The site on this ANTAR domain-containing protein from Nocardioides asks a binder to handle two kinds of chemistry together. Its helices present alanine and leucine surfaces bordered by charged side chains, while a neighboring strand exposes backbone groups that need hydrogen-bond partners once water is displaced. The binder here is a 119-residue nanobody. All structures and outcomes below come from computation, so they are plausible predictions that no experiment has checked.

Target sequence: MLAEAFAHAARRLTEMSSLEETLTEIVRSARLSVPGADHVGVTASHRDGRFETLAATSDRVHEFDALQYALGEGPCVHAIEAHTIVHVPDVRREKRWPAYTAEARRRGLRAQIGVRLYDDRHGSGGLNIYSEQEDGLDASSAQAADLFAAHAALAMGKARAIDQLQEGLRSRQRIGVAVGILMQRYSMPEESAFAFLVRASSHGNVKLRDVASEVVREFEQGLDGTGSV

Starting nanobody: QVQLQESGGGLVQSGGSLRLSCAASRNIYDFDLLGWYRQAPGNQRELVASILNGRIINYVDSVKGRFTISRDIAENTVYLQMNSLNPEDTAVYYCKGAEITGNIVTSYWGKGTQVTVSS

Folding the sequences together gives this model.
């Protein structure tokens, strides 16, 4: 049962090609693979101090995630910061995070597991598993979550790398378009148009991709006379 | 750019009172959480008191009955009334506002104000 569910989840994760699809499959597969999991989410802790729920199986995930991050305490926060799995088998007896557990209990939470998925230069991410069932997440649930998180972390790392590469390619495409616009506008060769963008970027202390996007935006606004929608 | 500025800290004798204020640069009604946190040397920052969704007030056990969190929307200010202070209350006190926008939680912190309680 558990081994078969995990094997199916791993196969589906290797089929995913986008970050969004991978995140969605991670939360769905974890909910199916971890005994007693009622709601599952993936949360990012960004370097700028924002916390973001990247995927969720239900609106209940957003409620419990937001509560932890707004209060600045909870199993998810701790799992990300301490590089560990966090298991709360009974929120009524949990003393580490009294503000969180008091309000989460009032909202129907009974048990929780948090596991860190990744930690890189852009931030950290974790898997959050919630149960509203009495004794819903036992030691076998924690073991299943830990094992699942290891495989999900690999799939997540691949999907994040592809997403970052695709964003880089899109930025280069914009730069190319901006070069073309400048070549036409000022009757200059490609190398000169590119050097123009580089000088504007350096002079304005603005990233080259952002300068390029501004050139494209201004050109496109000039096209928007009467029929644009 | 939300800015939070604490004031009202200082030195006080045991049994005394202080009132901390936190002035916000934007409408505090828009925060989903307003709170006071404190950090003593060598310790982690801990939640002292919070107002969640303008209605749900929580206090850490060690301050219940002695501290009162409140807000004045018209003055755009969050308060912490601290009565019956003891030396264990000595810490830097921080004001926090958090907003929940869809799937994102953003937290804003003040720079802190020192509270020192002497024997």
């Amino acid at each position: 049962m558990l081994a078969e569910a995990f094997a199916h989840a791993a196969r589906r994760l290797t089929e995913m090609s986008s970050l969004e699809e991978t995140l969605t499959e991670i939360v769905r597969s974890a909910r199916l693979s971890v005994p007693g999991a009622d709601h599952v989410g993936v949360t990012a802790s960004h370097r700028d101090g924002r916390f973001e729920t990247l995927a969720a199986t239900s609106d209940r995930v957003h409620e419990f995630d937001a509560l932890q991050y707004a209060l600045g305490e909870g199993p998810c926060v701790h799992a990300i910061e301490a590089h560990t799995i966090v298991h709360v088998p009974d929120v009524r007896r949990e003393k580490r995070w009294p503000a969180y557990t008091a309000e989460a209990r009032r909202r129907g939470l009974r048990a929780q597991i948090g596991v860190r998925l990744y930690d890189d230069r852009h931030g950290s991410g974790g898997l959050n598993i919630y149960s509203e069932q009495e004794d819903g997440l036992d030691a076998s649930s924690a073991q299943a979550a830990d094992l699942f998180a290891a495989h999900a972390a690999l799939a997540m790392g691949k999907a994040r790398a592809i997403d970052q590469l695709q964003e880089g390619l899109r930025s280069r495409q914009r730069i190319g378009v901006a070069v073309g616009i400048l070549m036409q506008r000022y009757s200059m060769p490609e190398e000169s148009a590119f050097a123009f963008l580089v000088r504007a970027s350096s002079h304005g202390n603005v990233k080259l991709r952002d300068v390029a996007s501004e050139v494209v935006r201004e050109f496109e606004q000039g096209l928007d006379g009467t029929g644009s929608v | 750019q939300v800015q939070l500025q604490e004031s009202g800290g200082g030195l006080v004798q045991s049994g005394g009172s202080l009132r901390l204020s936190c002035a916000a640069s934007r409408n505090i009604y828009d925060f989903d959480l307003l709170g006071w946190y404190r950090q003593a040397p060598g310790n982690q920052r801990e939640l002292v008191a919070s107002i969640l969704n303008g209605r749900i007030i929580n206090y850490v056990d060690s301050v219940k009955g002695r501290f009162t969190i409140s807000r004045d929307i018209a003055e755009n200010t969050v308060y912490l009334q601290m009565n019956s202070l003891n030396p264990e209350d000595t810490a830097v006190y921080y004001c926090k506002g958090a907003e929940i926008t869809g799937n994102i939680v953003t937290s804003y912190w003040g720079k802190g104000t020192q509270v020192t309680v002497s024997s």

Numbering runs sequentially along each chain and follows no antibody scheme. In the starting model, binder residues 103 to 105 of CDR3 pair with the target strand at Phe51 and Thr53. Binder Leu33 covers target Ala70 and Leu71, whose backbones hydrogen-bond to binder Lys96 and Tyr37, respectively. Each design is made from, and compared with, the best one so far, called the baseline. Substitutions always refer to the binder.

The first design is S50E+I56L+V105D+S107F. Binder Val105 bonds backbone to backbone with target Phe51 and rests on Ala66, Tyr69 and Ala70. The other positions only graze the target: Ser50 at Leu71, Ile56 at Glu103 and Arg106, and Ser107 at Tyr69. Within the binder, these changes greatly decrease its predicted affinity for the target, and no reliable binding mode emerges. Burying aspartate against a nonpolar helix face is a likely cost, although the substitutions cannot be judged separately.

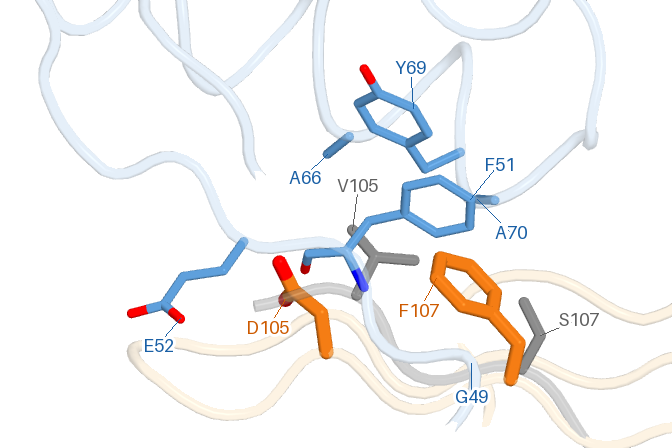
V105D and S107F are laid onto the earlier design's pose near target Phe51, Ala66, Tyr69 and Ala70, with old side chains gray, new ones orange and target residues blue. The close-ups each come from a single predicted structure, whose polar contacts are dashed; the description keeps to bonds found in a majority of the models.

N103T replaces a CDR3 asparagine that hydrogen-bonds to target Glu52 and to the backbone of Thr53. It likely disfavors complex formation strongly. The model cannot place this nanobody with confidence. Threonine branches close to the backbone and may lack the reach to make polar contacts along the strand.

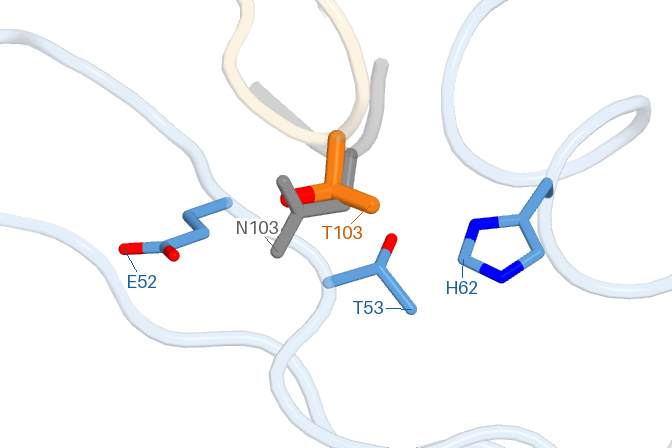
N103T is shown with target Glu52, Thr53 and His62.

L33M+I56L+I100L+I104L exchanges hydrophobic side chains for close relatives. Binder Leu33 lies on target Ala70 and Leu71, Ile100 on Ala66, and Ile104 on Arg50 and Glu52, while Ile56 skims Glu103 and Arg106. This set probably brings a large loss in affinity, and the position of the binder becomes uncertain. Shape evidently matters as well as hydrophobicity somewhere in the group, but no single substitution can be blamed.

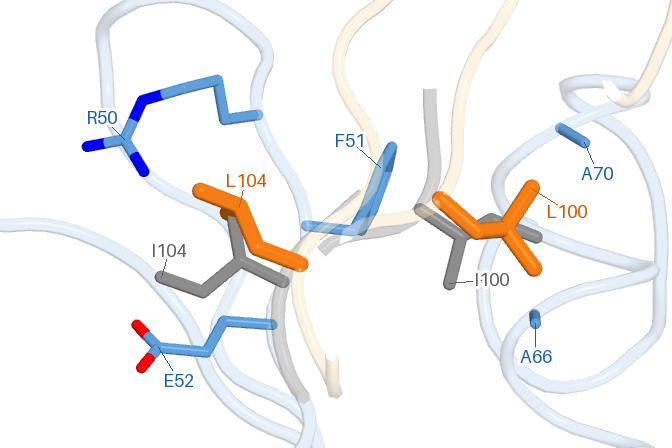
I104L and I100L are shown with target Arg50, Phe51, Glu52, Ala66 and Ala70.

T101R alters a CDR3 threonine that has no consistent contact with the target. If the binder takes on T101R, its engagement will likely be enhanced, and this design becomes the baseline. The arginine finds no steady partner either, and binder Asn103 packs less against target Thr53, so the contacts do not explain the gain. Longer-range attraction to the target's acidic residues is one possibility.

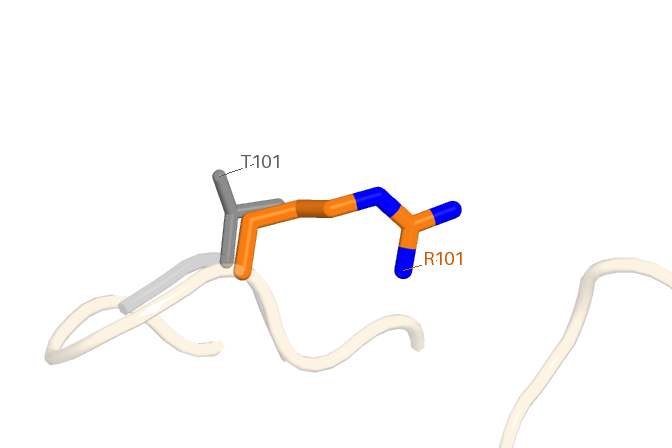
T101R is shown with no target residue close enough to be drawn.

T106G removes the CDR3 side chain that leans on target Arg50. The change seems to hurt predicted binding and is dropped. Glycine keeps only a glancing contact with the arginine. Its flexible backbone may also make the segment next to the strand pairing more costly to order.

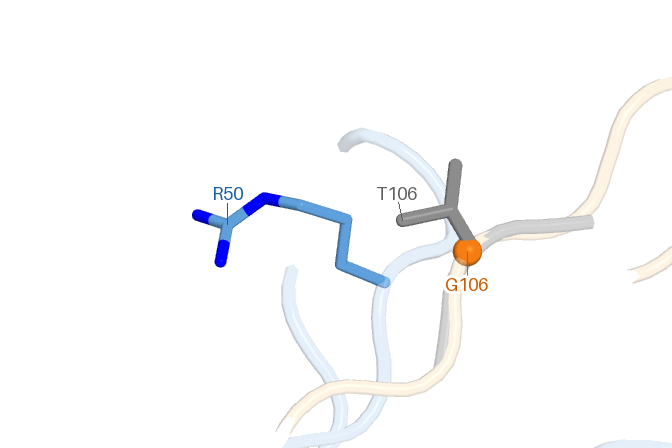
T106G is shown beside target Arg50.

V105F puts an aromatic ring in place of the valine that pairs with target Phe51 and sits against Ala66, Tyr69 and Ala70. It sharply decreases the computed affinity, leaving no dependable pose. The space between strand and helix probably suits a compact side chain, and a ring there could push the paired backbones apart.

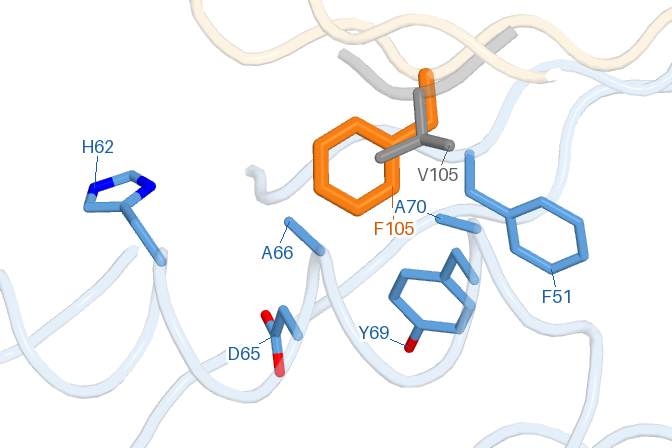
V105F is laid onto the earlier design's pose among target Phe51, Ala66, Tyr69 and Ala70.

I104Y changes the CDR3 isoleucine that spans target Arg50 and Glu52. It likely disfavors complex formation by a wide margin. Tyrosine touches only Glu52, and the disturbance spreads: binder Val105 loses its backbone bond to target Phe51, and binder Thr106 comes off target Arg50. Isoleucine may fit the aliphatic stems of the two charged residues in a way that keeps the strands aligned.

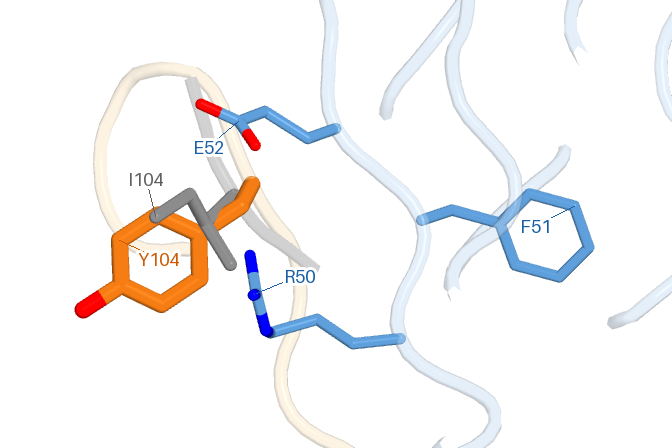
I104Y is shown with target Arg50, Phe51 and Glu52.

S50D introduces a carboxylate where a CDR2 serine just brushes target Leu71. The probable result is a large loss in affinity, with no well-defined complex. Aspartate would have to give up water beside a leucine, with no evident countercharge. The same cost could apply to glutamate in the first design.

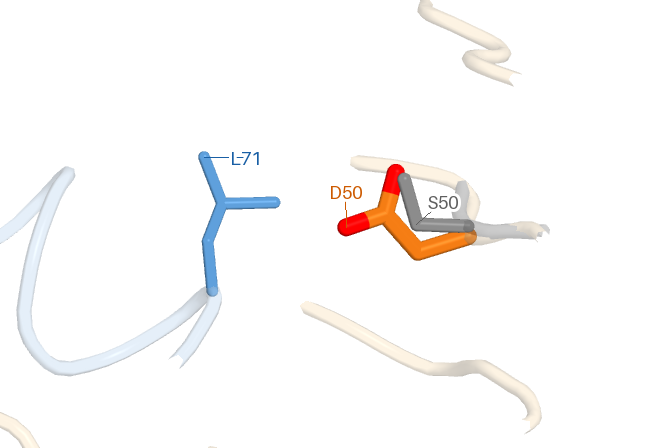
S50D is laid onto the earlier design's pose next to target Leu71.

L33I moves the branch point of the CDR1 side chain covering target Ala70 and Leu71. With this substitution, engagement will likely be impaired, so the baseline keeps leucine. Isoleucine touches the same residues, while binder Tyr37 gains packing on Leu71 and binder Lys96 gains a hydrogen bond to the backbone of target Tyr69. These contacts do not account for the decline, and show that added contacts need not improve a design.

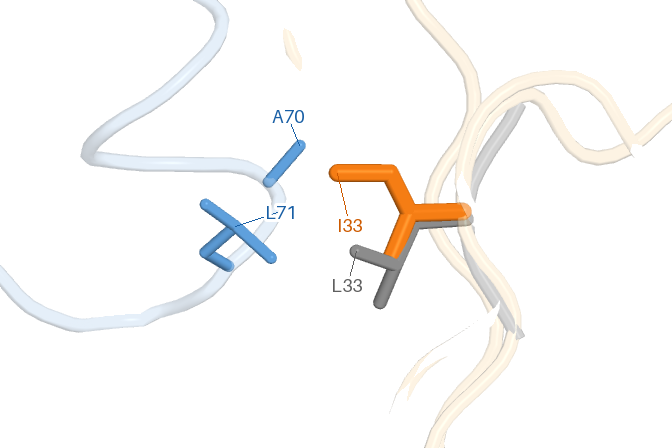
L33I is shown against target Ala70 and Leu71.

V105Q places a longer, polar side chain at the valine wedged against target Ala66, Tyr69 and Ala70, where the backbone bonds to Phe51. The change seems to hurt predicted binding badly, and the model settles on no clear arrangement. Together with the aspartate and phenylalanine designs, this suggests that the position needs a side chain that is both small and nonpolar.

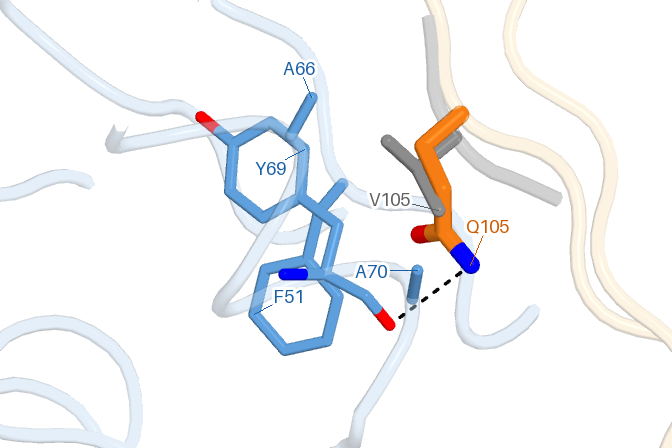
V105Q is shown with target Phe51, Ala66, Tyr69 and Ala70.

N58H replaces a CDR2 asparagine resting on target Ala99. Within the binder, this change increases the predicted affinity, and it joins T101R in the baseline. Histidine retains the Ala99 contact and extends to target Pro98. Flat rings often pack well on proline, which may be the source of the benefit.

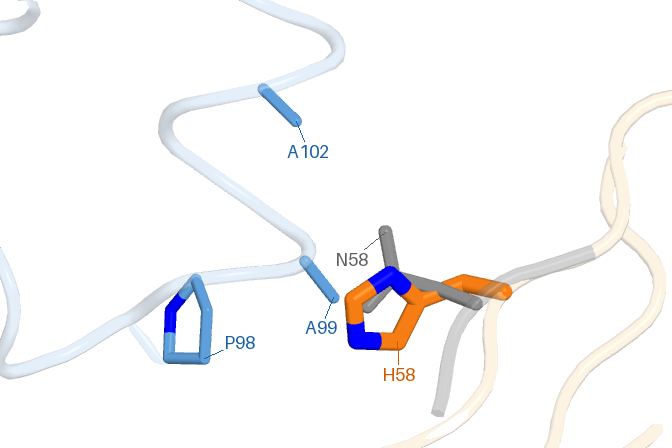
N58H is shown with target Pro98, Ala99 and Ala102.

N103R returns to the CDR3 asparagine, which in the current baseline lies against target Thr53 and bonds to its backbone through both main chain and side chain. The substitution likely favors complex formation and is carried forward. Arginine gives up the side-chain bond to Thr53, but keeps the backbone pairing and packing and forms a salt bridge with target Glu52. Unlike threonine, it has the length and charge to engage that carboxylate, which probably explains the difference.

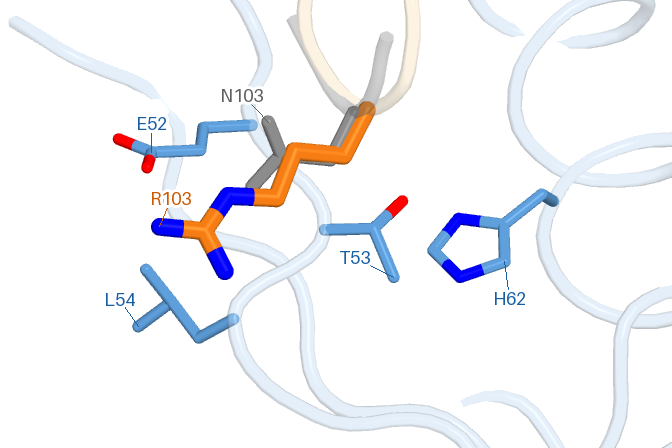
N103R is shown with target Glu52, Thr53, Leu54 and His62.

L33V+L52D+H58Y+I104G involves all three CDRs. Binder Leu33 contacts target Ala70 and Leu71, Leu52 contacts Glu103, His58 contacts Pro98 and Ala99, and Ile104 contacts Arg50 and Glu52. The combination probably means a large loss in affinity, as no credible pose remains. Aspartate may be repelled by target Glu103, while valine and glycine remove packing surface. The effect of tyrosine on its own cannot be read from this result.

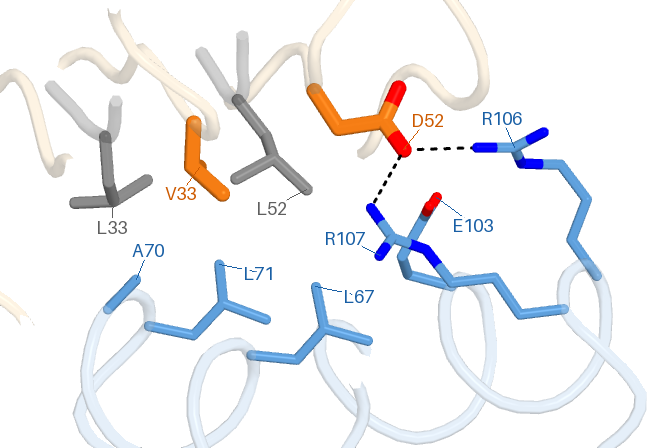
L52D and L33V are shown with target Leu67, Ala70, Leu71, Glu103, Arg106 and Arg107.

I104T keeps the branching of the isoleucine across target Arg50 and Glu52 in a smaller, more polar side chain. If the binder takes it on, engagement will likely be severely impaired. Threonine holds Arg50 but loses Glu52, and a new contact between binder Arg103 and target His62 does not compensate. Tyrosine kept the opposite half, suggesting that this position has to bridge both residues.

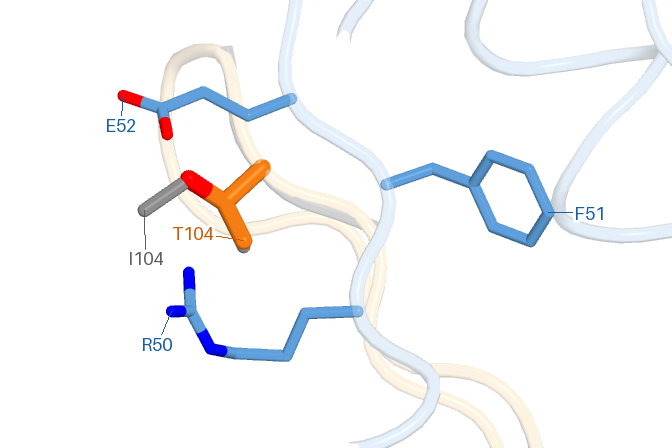
I104T is shown with target Arg50, Phe51 and Glu52.

In Y29S+D32N+H58F+T106S, the CDR1 residues Tyr29 and Asp32 have no lasting target contact, His58 lies on target Pro98 and Ala99, and binder Thr106 leans on target Arg50. Together the changes seem to help predicted binding, and the design becomes the baseline. Phenylalanine covers the same proline and alanine, the new CDR1 residues still find no steady partner, and serine only grazes Arg50. A less polar ring or the removal of a negative charge could contribute, but neither is isolated. Weaker contact with Arg50 is tolerable here, which points toward flexibility as the trouble with glycine at 106.

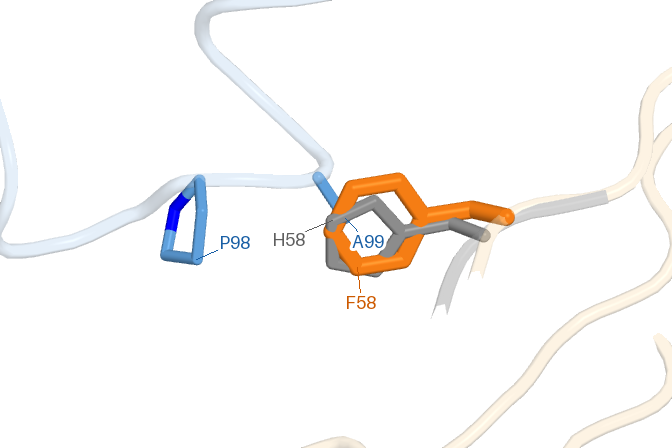
H58F is shown against target Pro98 and Ala99.

That design is the best overall. It carries Y29S+D32N+H58F+T101R+N103R+T106S, has a confidently modelled interface, and is predicted to bind far better than the starting nanobody.

Final nanobody: QVQLQESGGGLVQSGGSLRLSCAASRNISDFNLLGWYRQAPGNQRELVASILNGRIIFYVDSVKGRFTISRDIAENTVYLQMNSLNPEDTAVYYCKGAEIRGRIVSSYWGKGTQVTVSS

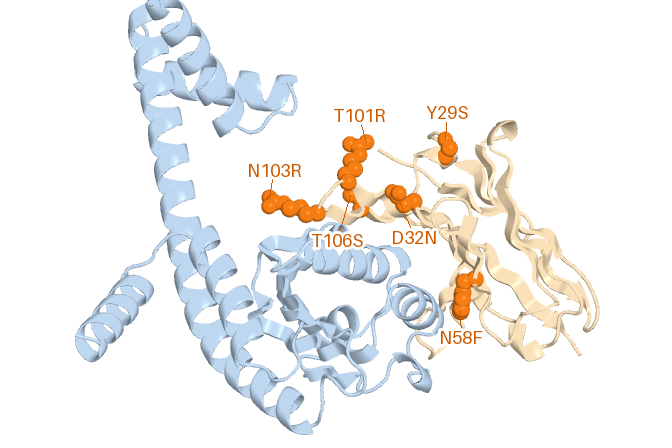
The whole final complex is shown with the target pale blue, the binder pale orange and the side chains that differ from the start as orange spheres.

For this target, the predictions favor a CDR3 that pairs with the strand at Phe51 and Thr53. They favor a long, positive side chain at binder position 103 to meet target Glu52, isoleucine at 104 across target Arg50 and Glu52, and a compact valine at 105 against the helix. Over target Ala70 and Leu71, the preferred arrangement keeps binder Leu33, with Tyr37 and Lys96 bonding to the target backbone. A ring at binder position 58 suits target Pro98 and Ala99, and arginine at 101 is favored for reasons that remain unclear. The models argue against acid at binder position 50, threonine at 103, glycine at 106, and bulkier or more polar replacements at 104 and 105.